Antibody edits against a tRNA-binding protein

The starting design is an antibody Fv modelled against a tRNA-binding protein from Alphaproteobacteria, where it sits across a short helix and the neighbouring strands and loops. All structures and effects described here come from computation, and none has been measured by experiment. Numbering is sequential along each chain.

Target sequence: MPDFFDIELRVGEIVKAETFAEAKKPAYKLWINFGAALGIKTSSAQITSLYTTQMLIGKLVIAVTNLEPKQVGPFISEVLLLGVDGKNDGDIILIAPDDKADIGNRVH

Starting design: VH: EVQLVQSGAEVKKPGESLKISCKGSGYSFADYKIGWVRQMPGKGLEWMGIINVYDSRTRYSPSFQGQVTISADKSISTAYLQWSSLKASDTAMYYCARLNAEIAGFDFWGQGTLVTVSS VL: DIQMTQSPSSLSASVGDRVTITCRASQSIDDFLNWYQQKPGKAPKLLIYAASSLQSGVPSRFSGSGSGTDFTLTISSLQPEDFATYYCQQSYSTPYTFGQGTKVEVK

The two are predicted to dock like this:
């Protein structure tokens, strides 16, 4: 079993979302605020089937924040958003905390 | 053409209720968030709060929390700003504006609704 | 909350002048900084987003620079239609606060 406590999961808020035109598969570029200590982190996410960019801004998400950054085309993906499969093929439903969760808090 | 059209000017007395509206057209209204901005006479812009029109979730500036209610009716592409009991200090111009997630900015604005509250 | 402080609060200028307005954030906001223009009796109009990106339809004499806490709006050669009030706004986190505004007046 992977050691869950080695994985750092935090609450973030999406502050900007763009279509990732350079990606081989449909994806968005995301800018996510993780609070004063971590600041803004970036993510490439294949979540285009259920979300528009306009639905994403202001949304609270849960992300893995302690992985090595990954080059995805011209874009660096620094964090990985958590999601689950939806009803149809390719649907990803983002995992989010309740509305009052504080940005930057760890999942425990 | 993206447009936000606000309801007309209001002249009210202290203690009266008021609900002003912001109707969007030319785009998929429920997909975008709508913010509200106050401008008191001769003063600057103050961000009041924002609504996710799709799910009606709101976020208020602390200065306005509990002072106003922001709501929306996505079936008629309309957002609202509402007071249960107006004060003279609520006299101001009120703007609605659309948040564009791809630029992280308010790209289209309503024309404003002047609210005058006096005895 | 993130406070946005503009300087100066007003200035007088002539057509053709280079005008510089500054905006300071109380904490780093990376490049999540917008500039708006407002003329009397009119709604604000977005000029610059992401600190330095020019909104569609905005003349190239407007430019923005900065990141972190210190930002600048520059009008390279002031035109008659540029006499207005300018506001910065951070879009880093709610509440999306505005600066207090800078009024650019005829000299």

Heavy-chain CDR3 occupies the centre, with its L99, N100, A101 and E102 meeting target A17, T53, Q54 and I57. Beside it, heavy-chain Y32 rests on target Q54 and heavy-chain K33 on target I57, while heavy-chain R57 and R59 form salt bridges with target D99 and E13, respectively. Light-chain F32 covers target V15, K16, W31 and I40, and light-chain Y92 lies against target N33 and I40. Each mutant is compared with the reference, meaning the best design so far.

Mutant 1 combines heavy-chain Y32->W with light-chain D31->S and is predicted to strengthen binding. The tryptophan lies against target Q54 as the tyrosine did, offering a broader ring, while light-chain position 31 makes no steady contact in either form. Nearby, heavy-chain D31 gains a hydrogen bond to target T52 and contact with target M55, and the light-chain Y92 backbone bonds to target N33. Neither edit can be credited alone, and both enter the reference.

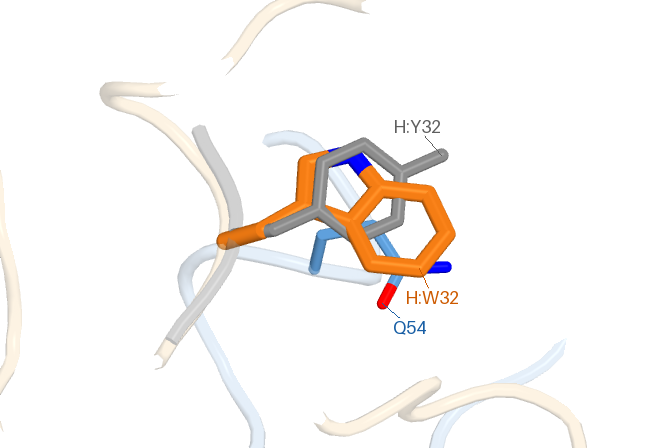
Heavy-chain Y32->W beside target Q54, with the old side chain gray, the new one orange and the target blue. Dashes in these pictures mark polar contacts in a single prediction; the description keeps to bonds found in a majority of the models.

Mutant 2, heavy-chain N100->H with light-chain F32->G, is predicted to weaken binding greatly. The edits replace an asparagine that hydrogen-bonds to target Q54 and strip away the ring covering target V15, K16, W31 and I40. The mutant cannot be placed reliably, and either change could be responsible. The reference stands.

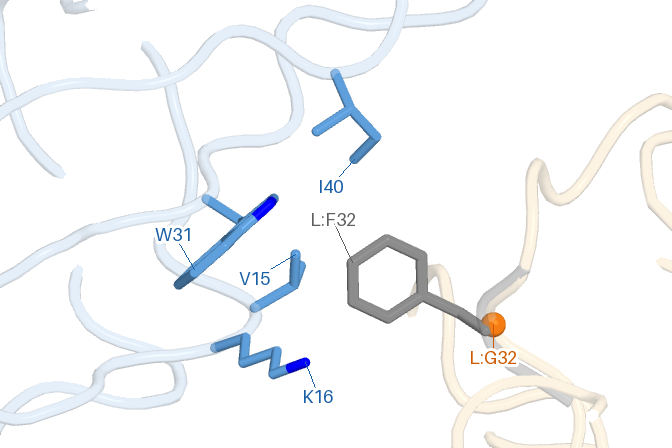
Light-chain F32->G, laid onto the reference pose, with target V15, K16, W31 and I40.

In mutant 3, the pairing of heavy-chain R59->K and A104->Y is predicted to weaken binding. Lysine keeps the salt bridge to target E13. Where alanine only grazed the surface, tyrosine presses against target V15 and I57 and bonds to the V15 backbone. However, the pose shifts, and heavy-chain D31 and K33 lose contacts around target T52, M55 and I57. The added bulk may displace the antibody, and neither edit is kept.

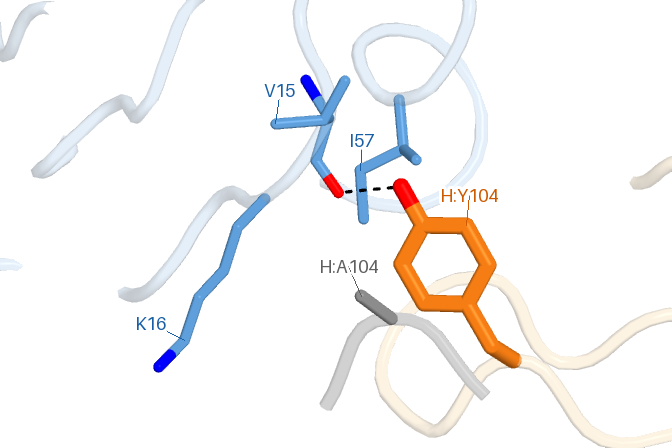
Heavy-chain A104->Y with target V15, K16 and I57.

Mutant 4 carries only light-chain F32->N and is predicted to weaken binding sharply. No dependable pose emerges. A small polar amide is probably a poor substitute for a ring on the largely nonpolar patch formed by target V15, W31, I40 and the carbon chain of K16. Phenylalanine stays.

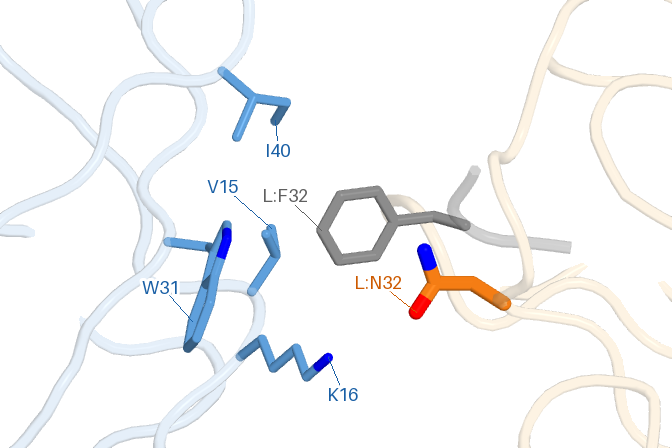
Light-chain F32->N with target V15, K16, W31 and I40.

With heavy-chain D31->Q and E102->W, mutant 5 is predicted to weaken binding greatly. In the reference, the aspartate hydrogen-bonds to target T52, and the glutamate bonds to target T53 while lying against target E18. Disturbing these polar contacts or fitting in a bulky indole could be costly, but without a reliable pose the cause remains open. Both edits are dropped.

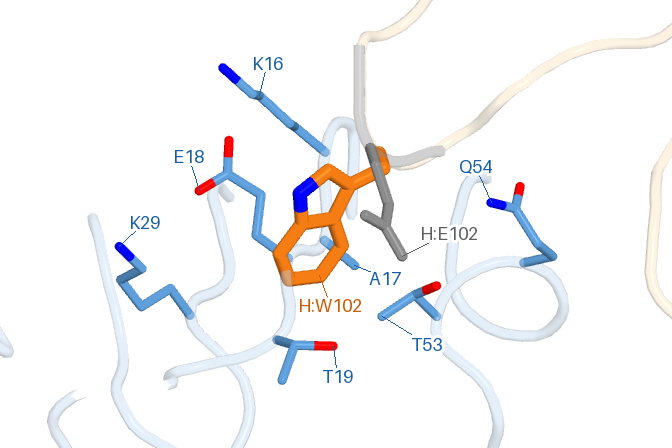
Heavy-chain E102->W, laid onto the reference pose, among target residues including A17, E18, T53 and Q54.

Mutant 6, heavy-chain A101->P, is predicted to weaken binding severely. The alanine nestles against target Q54 and I57, with its backbone hydrogen-bonded to target A17 and Q54. Proline lacks a backbone NH and restricts the loop, which plausibly spoils this close fit. The mutant has no trustworthy placement and is set aside.

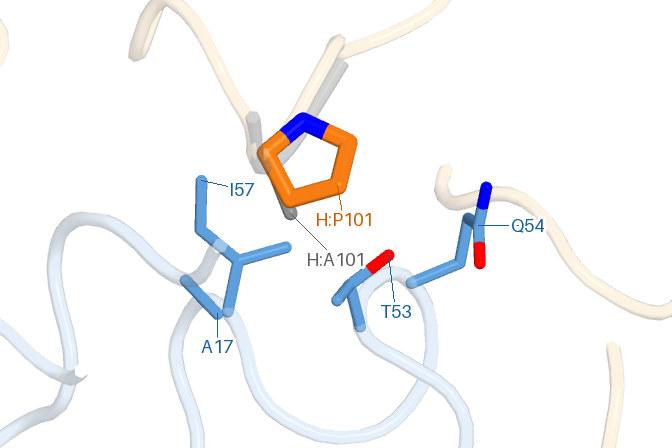
Heavy-chain A101->P with target A17, T53, Q54 and I57.

Mutant 7 brings together heavy-chain L99->Y and A104->G and is predicted to weaken binding greatly. Leucine's hydrophobic contact with target I57 disappears, the tyrosine only brushes target Q54, and the glycine has no steady partner. The pose shifts, with the same losses at heavy-chain D31 and K33 as in mutant 3. Leucine may fit this spot better than a rigid ring, though the edits are not separated. The reference is unchanged.

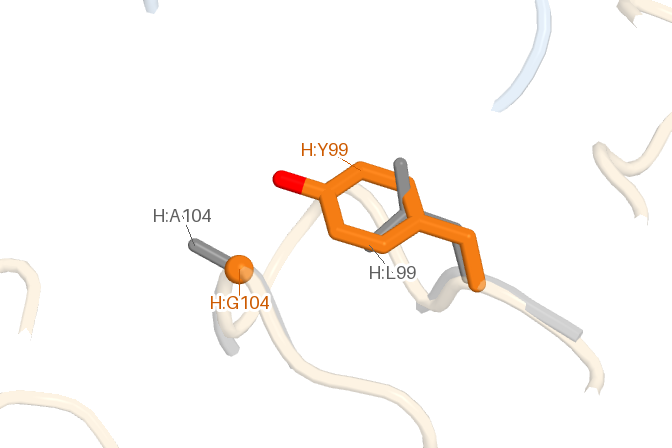
Heavy-chain L99->Y and A104->G, with the old binder laid onto the new pose and no target residue near enough to draw.

For mutant 8, the combination of heavy-chain R57->Y and light-chain Y92->N is predicted to weaken binding. The new tyrosine still touches target D99 but lacks the charge for a salt bridge. The asparagine keeps the backbone bond to target N33 but gives up the ring's packing on target N33 and I40. Either loss could matter, and neither edit goes forward.

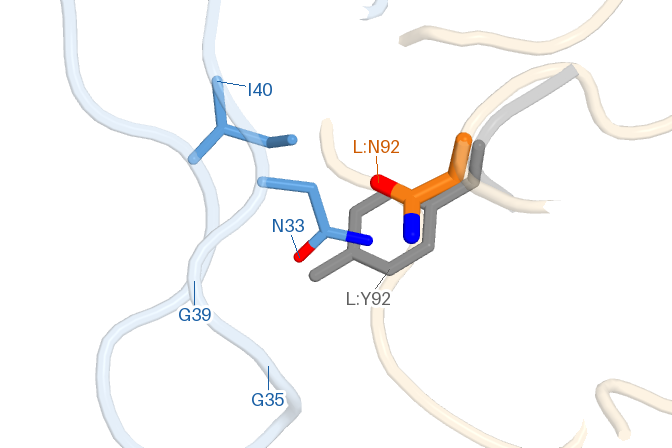
Light-chain Y92->N with target N33, G35, G39 and I40.

Heavy-chain A101->F, the sole edit in mutant 9, is predicted to weaken binding sharply. No convincing pose is found. Alanine lets the loop backbone approach target A17 and Q54, and a phenyl ring probably has no room there. Alanine is retained.

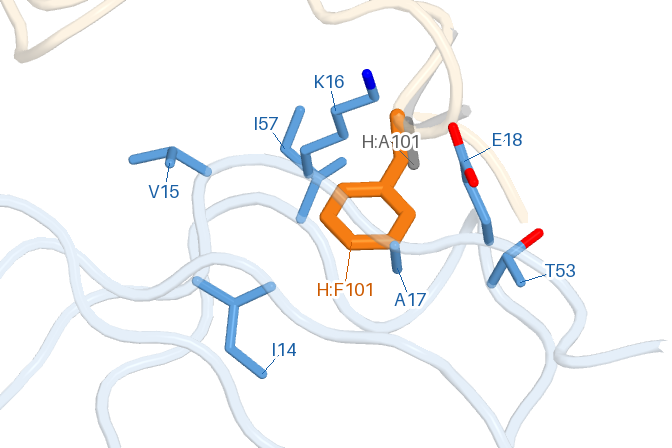
Heavy-chain A101->F, laid onto the reference pose, among target residues including V15, A17, T53 and I57.

Mutant 10 carries heavy-chain D31->I and W32->H and is predicted to weaken binding. Isoleucine touches target T52 but loses the aspartate's hydrogen bond to it, along with the contacts to target M55. Histidine still meets target Q54 with a smaller ring, and heavy-chain K33 loses its bond to the target M55 backbone. The thinner hydrogen-bond network may explain the result, and the reference holds.

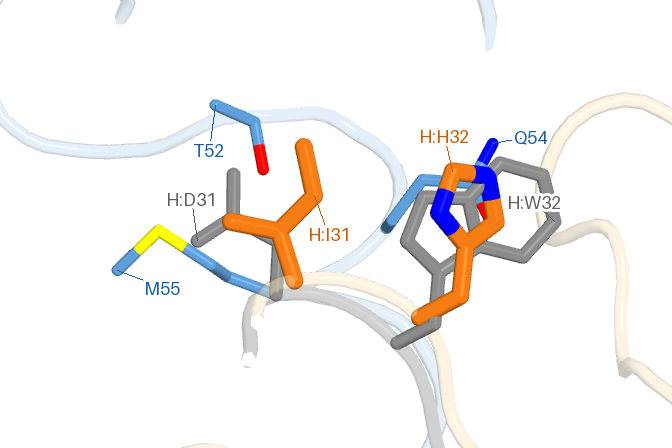
Heavy-chain D31->I and W32->H with target T52, Q54 and M55.

Mutant 11, heavy-chain K33->P, is predicted to strengthen binding. Proline stays against target I57 but gives up lysine's hydrogen bonds to the backbone of target Q54, M55 and I57. In exchange, heavy-chain N52 and R57 bond to the backbone of target I57 and G58, respectively, and heavy-chain Y54 settles on target M55. A shorter residue may let heavy-chain CDR2 engage more closely. This mutant becomes the reference.

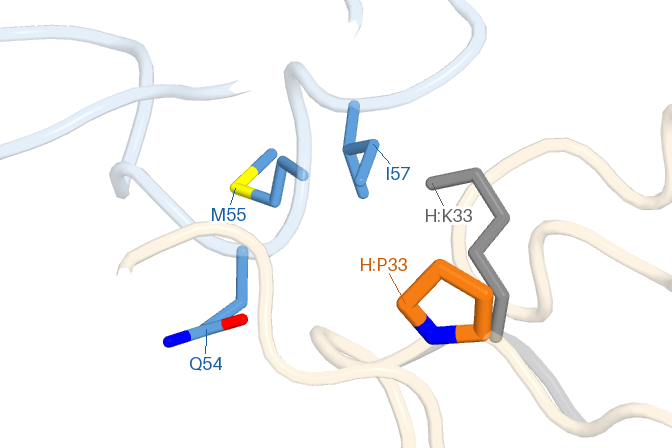
Heavy-chain K33->P with target Q54, M55 and I57.

With heavy-chain P33->N and light-chain Y96->K, mutant 12 is predicted to strengthen binding. Asparagine trades proline's packing for hydrogen bonds to the backbone of target Q54 and I57 while remaining compact. The lysine only grazes target V15, where the tyrosine had no steady contact. Heavy-chain N52 moves its bond to target M55 and light-chain T94 gains one to target E13, although heavy-chain D31 loses its bond to target T52. The share of each edit is unknown, and both join the reference.

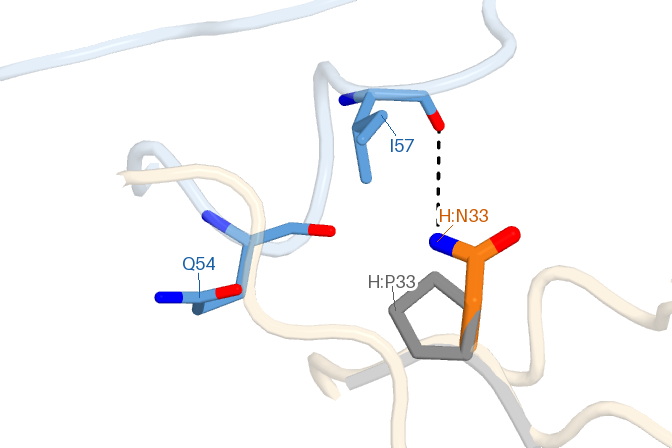
Heavy-chain P33->N with target Q54 and I57.

Mutant 13 pairs heavy-chain A101->E with light-chain D30->L and is predicted to weaken binding greatly. Its pose is unresolved. The aspartate scarcely reached target I40, whereas the alanine sat snugly against target T53, Q54 and I57. A long, charged glutamate in that space is the likelier cause, though it is not tested alone. Both edits are discarded.

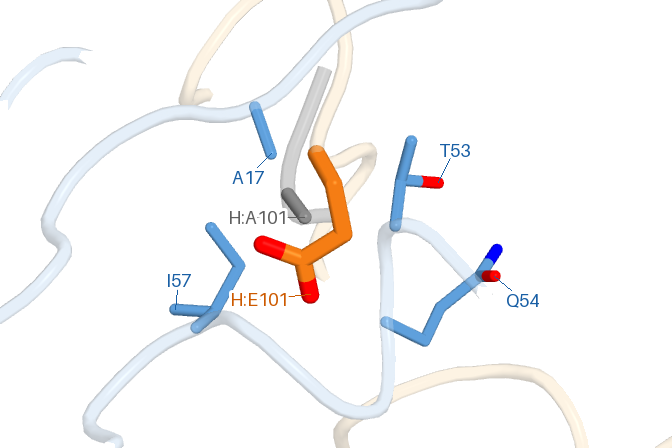
Heavy-chain A101->E with target A17, T53, Q54 and I57.

In mutant 14, heavy-chain A101->L is predicted to weaken binding severely, and no reliable pose is obtained. Leucine is nonpolar like the alanine beside target T53, Q54 and I57, so hydrophobicity alone seems insufficient. Together with proline, phenylalanine and glutamate, it suggests that this site has room for very little side chain. The reference keeps alanine.

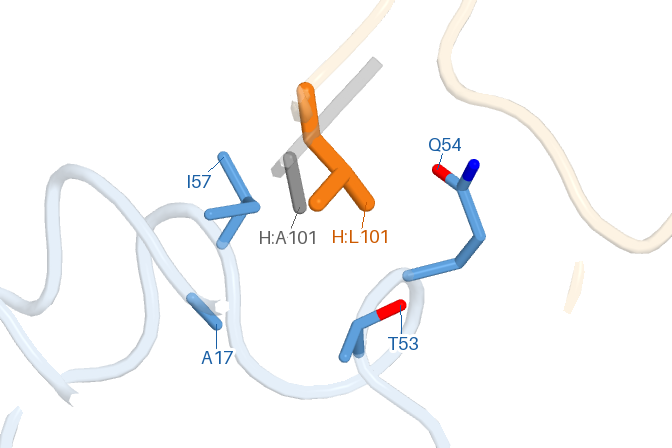
Heavy-chain A101->L with target A17, T53, Q54 and I57.

Mutant 15, with heavy-chain W32->L and E102->S, is predicted to weaken binding. Leucine hardly reaches target Q54, which the tryptophan covered. Serine keeps contact with target E18 and adds a backbone bond to target A17, but loses glutamate's hold on target T53. Heavy-chain D31 also comes away from target M55. New bonds from heavy-chain CDR2 apparently do not compensate, and the edits are left behind.

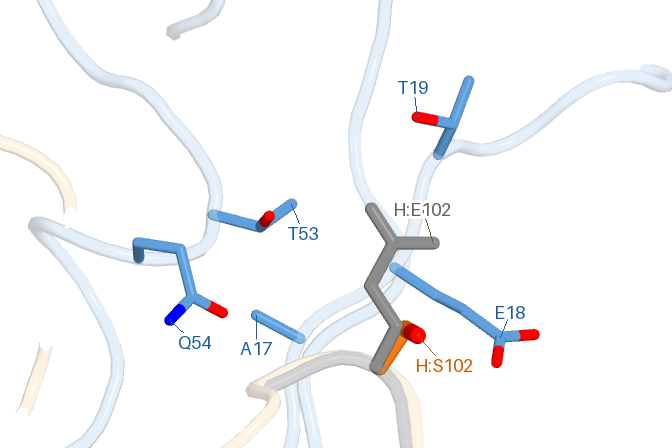
Heavy-chain E102->S with target A17, E18, T19, T53 and Q54.

Mutant 16, heavy-chain Y54->F, is predicted to leave binding about the same. Either ring rests on target M55, suggesting that the hydroxyl adds little. Heavy-chain N33 loses its bond to target I57 without an evident cost. The reference keeps tyrosine.

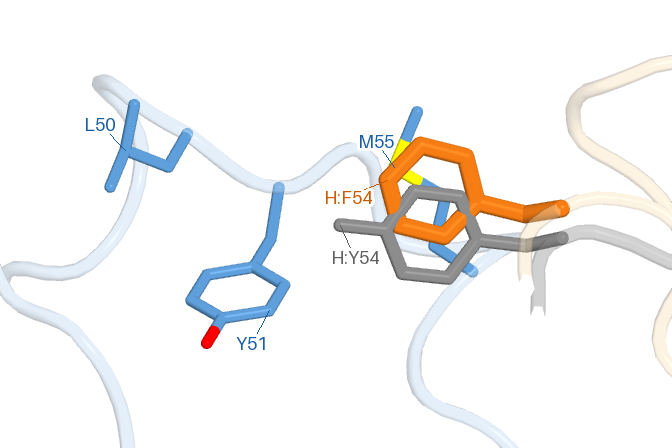
Heavy-chain Y54->F with target L50, Y51 and M55.

The best design overall is mutant 12, which has a confidently modelled interface and is predicted to bind far better than the start. It carries heavy-chain Y32->W and K33->N, the latter by way of proline, plus light-chain D31->S and Y96->K.

Final design: VH: EVQLVQSGAEVKKPGESLKISCKGSGYSFADWNIGWVRQMPGKGLEWMGIINVYDSRTRYSPSFQGQVTISADKSISTAYLQWSSLKASDTAMYYCARLNAEIAGFDFWGQGTLVTVSS VL: DIQMTQSPSSLSASVGDRVTITCRASQSIDSFLNWYQQKPGKAPKLLIYAASSLQSGVPSRFSGSGSGTDFTLTISSLQPEDFATYYCQQSYSTPKTFGQGTKVEVK

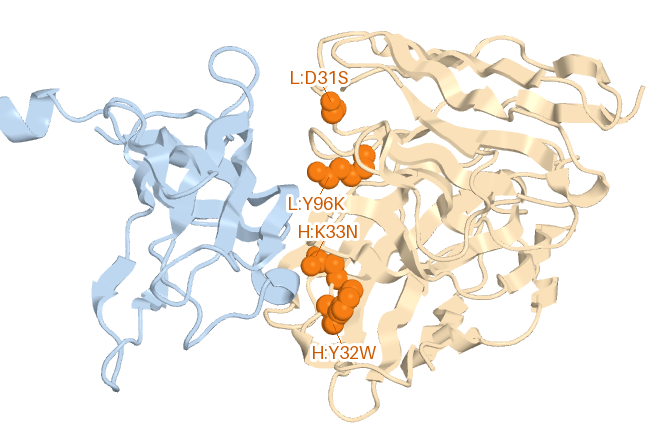
The whole final complex, with the target pale blue, the binder pale orange and the side chains that differ from the start as orange spheres.

For this target, the predictions most clearly favor a small alanine at heavy-chain 101, with its backbone bonded to target A17 and Q54, and a phenyl ring at light-chain 32 over target V15, K16, W31 and I40. Along target Q54 to I57, they favor a compact residue at heavy-chain 33, asparagine or proline over lysine, and accept either tyrosine or phenylalanine at heavy-chain 54.

With less certainty, because the evidence comes from paired edits, they favor broad rings at heavy-chain 32 and light-chain 92, heavy-chain L99 against target I57, and the polar heavy-chain D31, N100 and E102 around the helix. The favored design also keeps positive heavy-chain R57 and R59 opposite target D99 and E13. The predictions argue against enlarging heavy-chain 101, removing the light-chain 32 ring and, more tentatively, placing tyrosine at heavy-chain 99 or 104, where added bulk accompanies a shifted pose and lost contacts elsewhere.